The target is a DUF6882 domain-containing protein from Streptomycetaceae.

Target sequence: MELRVAVLGTYDMDERSWMWGWANPGLRGTEVVALTGAIERYGRSHGIAELTEEALDLSGFADPRHAAEMLAFAGMGVAEAPGYFSQQAGPGTQVYFLPDDPQVPHPALDAIALPRTLVTGAGLIGRSARHAVTGYFDHHGVPRREEGDRITAELPGGSAAEIDFDAEGRIGAVRLTAAP

Starting minibinder sequence: MKKKKQVVLLYVVTKDGRASLYLVFFETDEDDEEELIRKIEEAKKRIIKKVGDEDAKIFIILLENLENTNFFFF

Co-folded model of the target and the binder:
Amino acid sequence: MELRVAVLGTYDMDERSWMWGWANPGLRGTEVVALTGAIERYGRSHGIAELTEEALDLSGFADPRHAAEMLAFAGMGVAEAPGYFSQQAGPGTQVYFLPDDPQVPHPALDAIALPRTLVTGAGLIGRSARHAVTGYFDHHGVPRREEGDRITAELPGGSAAEIDFDAEGRIGAVRLTAAP
Amino acid sequence: MKKKKQVVLLYVVTKDGRASLYLVFFETDEDDEEELIRKIEEAKKRIIKKVGDEDAKIFIILLENLENTNFFFF
């Protein structure tokens, strides 16, 4: 089975930096990164500098790799992709991909905003990803349930969102399941 | 006999310069390199048909065990 993908971004383990796919000098202007152009456009329209900078220095975070995962979540949401993949490419680079294939269905509309809200909330609140997630669901009237390090929400249309947090309270995983 | 789940990343460039990227998933017998090569070549043929360019160049960017790939799906 083959799946067409786009490059969302790369995390450089030595520099502890993130580069968006639309900024990648080797891929710039190609269809491989075209899907990520929406991320730059969204950032310009909404004044979100992290989405318009070609490279982000993550060395100031306690866990730069987790910060890269947060950027991937945000990028996925802005690009309206159903998920993301990552794979180590060579000795110091983690590459992040989005599905960009007609055979892969788009997520439900209410799920599309979740990653954008998480990045915006974390940036504005500073350290509390949990507060950003709960605030988003409460603001939109989405029933939610907190169990330890997991928040579960039942989205309109019957799909479910599960958000797992790590020991430091950062988002470890975001999962959507379709209605049965 | 162990089965091995693998992921190949293929970069495709058409004659007119259009680029695309494909993840291809395989399951092969462990240590059966001939089976792996055959499955990659079959995938290349399917991709050439999808892009509609018999002269498209296809490069193998990486080959990894599926266990080393991190996934998040919605």

All structures and changes in binding described here were predicted by computer, and none was measured experimentally.

## Variant 1: Glu64Tyr

Glu64, in the binder's third strand, lay against target Gln87. With tyrosine in its place, the variant ranked lower, and the starting design remained the parent. The ring still touched Gln87, so the contacts offered no clear explanation.

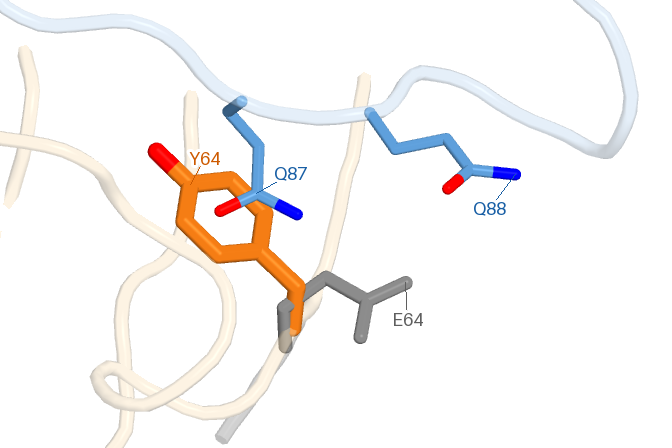
Glu64Tyr beside target Gln87 and Gln88, with the old side chain in gray, the new one in orange and target residues in blue. In every panel, a dashed line is a polar contact in that particular model; the text goes by what most predictions agree on, which may be fewer bonds.

## Variant 2: Arg46Gln

Arg46, on the binder's helix, formed a salt bridge with target Glu2. Replacing it with glutamine was predicted to be harmful, and the parent was kept. Gln46 still touched Glu2, but a neutral amide cannot form a salt bridge. The lost charge pairing probably outweighed small gains nearby, such as contact between binder Ala43 and Glu2.

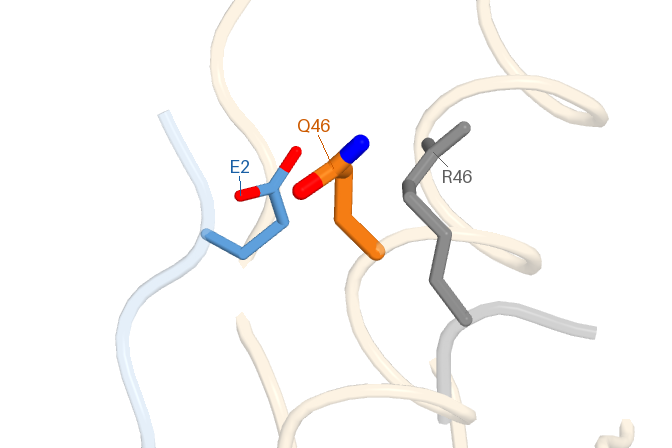
Arg46Gln with target Glu2.

## Variant 3: Leu23Arg and Glu64Leu

Leu23, in the binder's second strand, made a backbone hydrogen bond with target Leu3 and rested its side chain on target Val5 and Phe85. Binder Glu64 touched target Gln87. The double mutant ranked far lower and was discarded.

The binder could no longer be placed reliably on the target. Forcing a charge against hydrophobic residues was a plausible cause, although the two mutations were not tested separately.

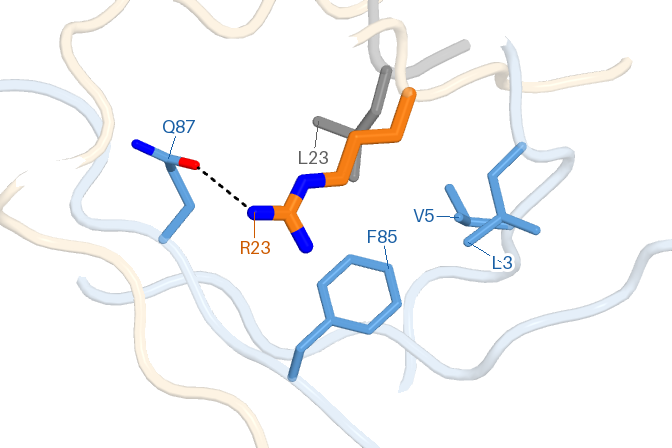
Leu23Arg with target Leu3, Val5, Phe85 and Gln87.

## Variant 4: Ala19Pro and Lys50Arg

Ala19, in the binder's second strand, hydrogen-bonded through its backbone to target Glu31, while Lys50, on the helix, formed a salt bridge with target Glu2. The variant was a better predicted binder and became the parent.

Pro19, which has no backbone NH to donate, lost that hydrogen bond and settled against target Thr30 and Val32. Binder Tyr11 and Arg18 lost their contacts with this loop. Arg50 switched to target Asp101, leaving Glu2 to binder Arg46. Either the proline's packing or the pairing of each arginine with its own acid may have helped.

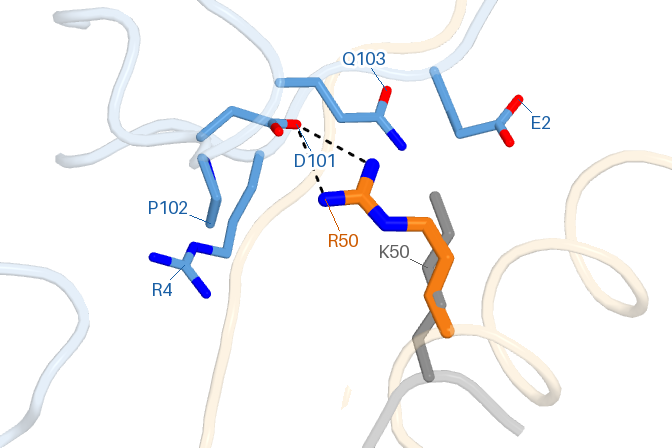
Lys50Arg with target Glu2, Arg4, Asp101, Pro102 and Gln103.

## Variant 5: Val7Ile and Arg50Lys

Val7, in the binder's first strand, only grazed target Gln87, and Arg50 was paired with target Asp101. Together the mutations were expected to hurt, so neither was kept.

Ile7 found no stable contact, Lys50 returned to target Glu2, and binder Leu23 lost touch with target Val5. This was consistent with a benefit from reaching Asp101, though the isoleucine could also have been responsible.

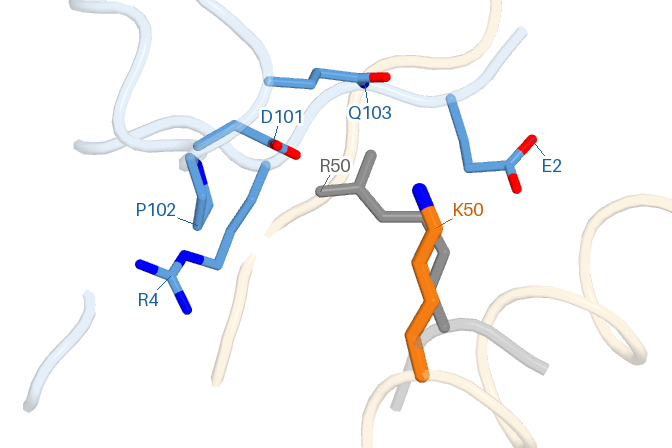
Arg50Lys with target Glu2, Arg4, Asp101, Pro102 and Gln103.

## Variant 6: Tyr11Val and Phe72Tyr

Tyr11, in the binder's first strand, had no consistent target contact. Phe72, in the fourth strand, nestled against target Phe73, Met76 and Tyr84 and made a backbone hydrogen bond with Tyr84. This variant ranked below the parent and was set aside.

Val11 likewise stayed clear of the target, while Tyr72 merely brushed target Pro82, Gly83 and Tyr84. The added hydroxyl may have fitted poorly in this hydrophobic site, but an indirect effect of Val11 could not be excluded.

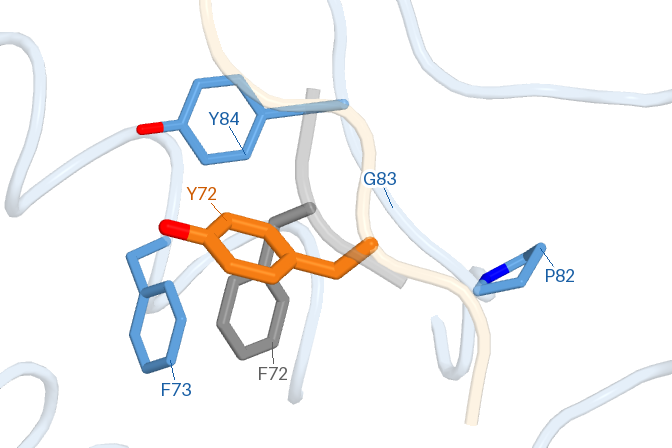
Phe72Tyr with target Phe73, Pro82, Gly83 and Tyr84, the old binder being overlaid on the new pose.

## Variant 7: Phe74Gln

Phe74, the binder's C-terminal residue, touched target Met76 and Pro82 and made a backbone hydrogen bond with Pro82. The change to glutamine was predicted to be harmless, but brought no clear gain, and the parent stayed.

Gln74 kept the backbone bond and the Met76 contact, and added a hydrogen bond to the backbone of target Ala81. In this parent, that polar interaction apparently offset the ring's modest packing.

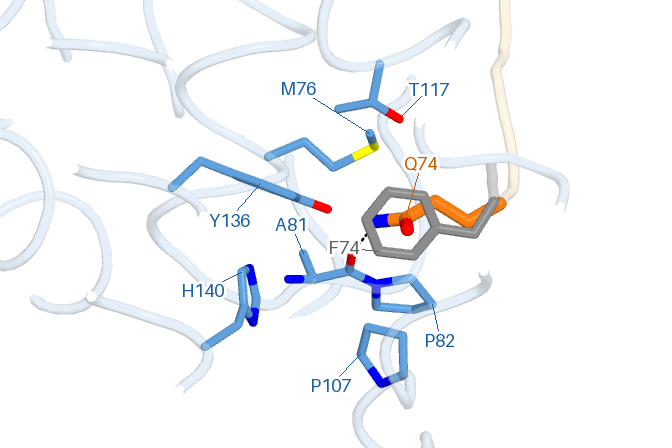
Phe74Gln with target Met76, Ala81, Pro82, Pro107, Thr117, Tyr136 and His140.

## Variant 8: Arg50Tyr

Binder Arg50 formed the salt bridge with target Asp101. Tyrosine here gave a much poorer predicted binder, which was dropped. Tyr50 hydrogen-bonded to target Glu2, but the salt bridge was gone. With two acidic target residues within reach, this position probably needed a positive charge.

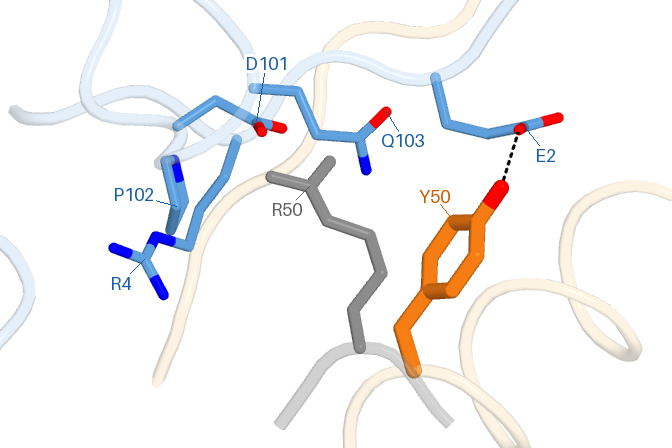
Arg50Tyr with target Glu2, Arg4, Asp101, Pro102 and Gln103.

## Variant 9: Leu23Lys and Phe72Lys

Binder Leu23 lay against target Val5, Phe85 and Phe97, and binder Phe72 against target Phe73, Met76 and Tyr84. Both also made backbone hydrogen bonds to the target. The pair of lysines was predicted to be very harmful and was not retained.

As in variant 3, no dependable binding arrangement emerged. Burying a charge without a partner is costly, and either lysine might have incurred that cost.

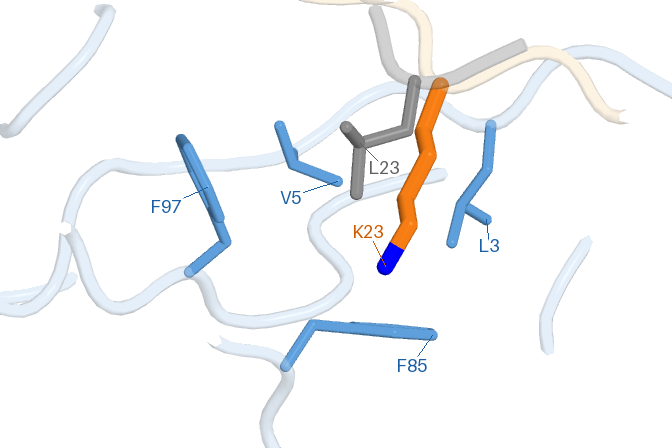
Leu23Lys with target Leu3, Val5, Phe85 and Phe97, the variant being overlaid on the parent's pose.

## Variant 10: Phe25Val and Glu64Tyr

Phe25, in the binder's second strand, made a backbone hydrogen bond with target Met1 and touched target Phe85. Binder Glu64 lay against target Gln87. The combination ranked lower, leaving the parent unchanged.

Val25 lost the hydrogen bond and the Phe85 contact, only skimming Met1, and Tyr64 had no lasting contact. Valine was perhaps too small to anchor the strand, but Glu64Tyr had already ranked lower alone and might account for the decline.

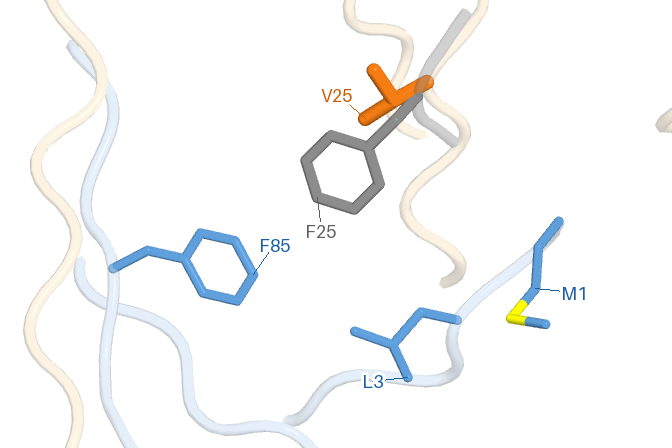
Phe25Val with target Met1, Leu3 and Phe85.

## Variant 11: Tyr22Trp

Tyr22, in the binder's second strand, rested on target Leu3 and Arg4. Tryptophan was predicted to be helpful, and this variant became the parent.

Trp22 kept both contacts and extended to target Glu2. Binder Phe25 also came to rest against target Met1, and binder Arg50 against target Gln103. The larger ring probably covered the target's strand more fully, and aromatic faces are well suited to lying against arginine.

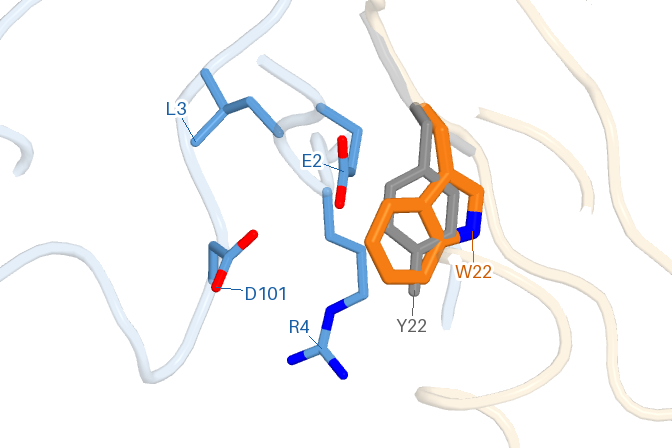
Tyr22Trp with target Glu2, Leu3, Arg4 and Asp101.

## Variant 12: Leu21Met and Arg46Gln

Leu21, in the binder's second strand, made a backbone hydrogen bond with target Val5 and touched target Val5, Val32 and Phe97. Binder Arg46 was paired with target Glu2. The result was a poorer predicted binder, and the parent was retained.

Met21 preserved the leucine's contacts and added target Val7, whereas Gln46 again gave up the salt bridge. Given variant 2, that loss was the likelier cause, and the methionine's own effect remained unknown.

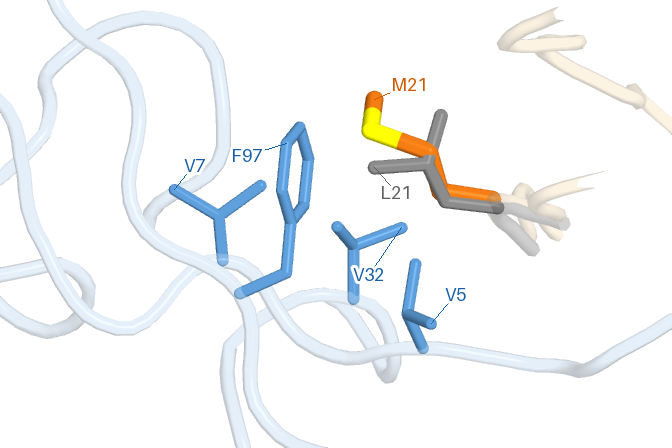
Leu21Met with target Val5, Val7, Val32 and Phe97.

## Variant 13: Leu62Gln

Leu62, in the binder's third strand, leaned on target Gln87. With glutamine here, the variant ranked far higher and took over as the parent.

Gln62 hydrogen-bonded to Gln87 and to the backbone of target Gln88. An amide can both donate and accept hydrogen bonds, so it probably suited this polar patch better than leucine did. Elsewhere, binder Phe73 gained contact with target Tyr84, and binder Glu64 left Gln87.

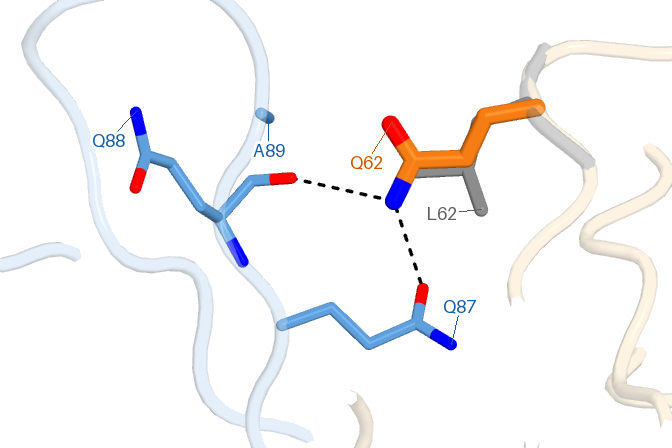
Leu62Gln with target Gln87, Gln88 and Ala89.

## Variant 14: Trp22Leu

Binder Trp22 covered target Glu2, Leu3 and Arg4. Leucine in its place was expected to hurt badly and was not adopted.

Leu22 still touched Leu3 and Arg4 but no longer reached Glu2. Binder Leu21 also lost its packing against target Val5 and Phe97, and binder Phe25 its contact with target Phe85. A broad ring at position 22 seemed to help seat the whole strand.

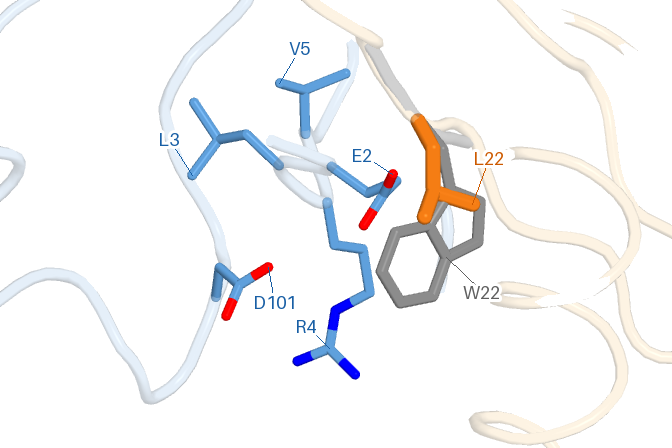
Trp22Leu with target Glu2, Leu3, Arg4, Val5 and Asp101.

## Variant 15: Phe74Gln

In the current parent, binder Phe74 touched target Met76, Pro82, Pro107, Ala111, Ile112 and Leu176. The glutamine variant ranked lower, and phenylalanine was kept.

Gln74 retained only the backbone hydrogen bond with Pro82 and contact with Pro107, while binder Phe73 lost contact with target Pro82, Tyr84 and Pro99. The same mutation had been harmless in variant 7, probably because the ring then had less hydrophobic packing to lose.

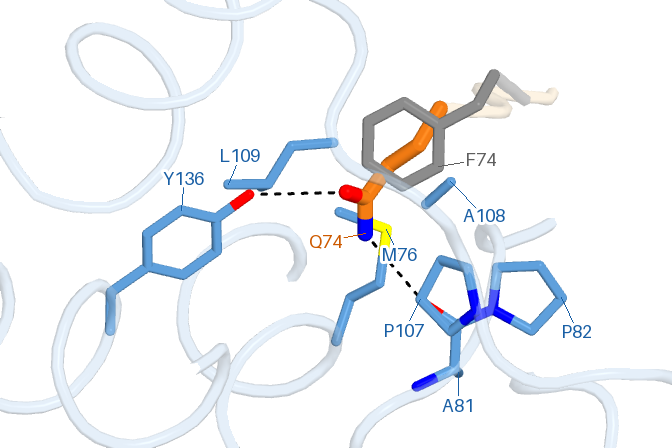
Phe74Gln with target Met76, Ala81, Pro82, Pro107, Ala108, Leu109 and Tyr136.

## What the predictions favored

The best design was variant 13, carrying Ala19Pro, Tyr22Trp, Lys50Arg and Leu62Gln. It ranked far above the starting design, and its interface was predicted with confidence.

Final sequence: MKKKKQVVLLYVVTKDGRPSLWLVFFETDEDDEEELIRKIEEAKKRIIKRVGDEDAKIFIIQLENLENTNFFFF

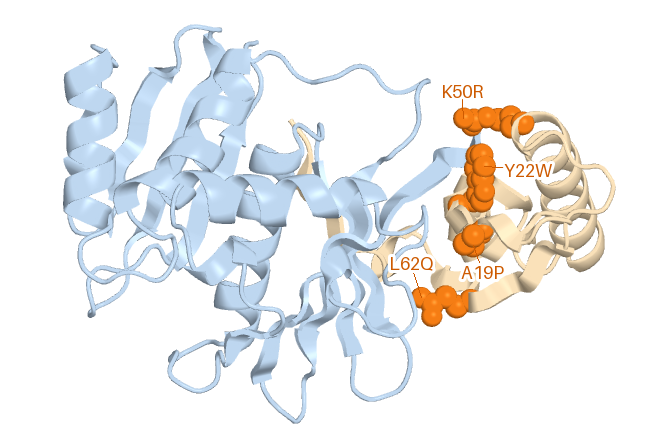
The final complex, with the target in pale blue, the binder in pale orange and side chains that differ from the start as orange spheres.

The modelled interface rested on two stretches of backbone hydrogen bonding: binder residues 21, 23 and 25 with target Val5, Leu3 and Met1, and binder residues 70, 72 and 74 with target Ser86, Tyr84 and Pro82. Along them, the predictions favored a large aromatic at position 22, over target Arg4, and phenylalanine at 74 once it lay among the target's hydrophobic residues. They were also consistent with keeping Leu23, Phe25 and Phe72, although these were only mutated alongside other positions.

At the polar sites, the predictions favored glutamine at binder position 62 for target Gln87 and Gln88, and positive charges at 46 and 50 for target Glu2 and Asp101. Arginine at 50 and proline at 19 were introduced together, so their contributions remained unresolved. The changes to avoid were neutral replacements at 46 or 50, leucine at 22, tyrosine at 64 and, probably, charged side chains at the hydrophobic positions 23 and 72.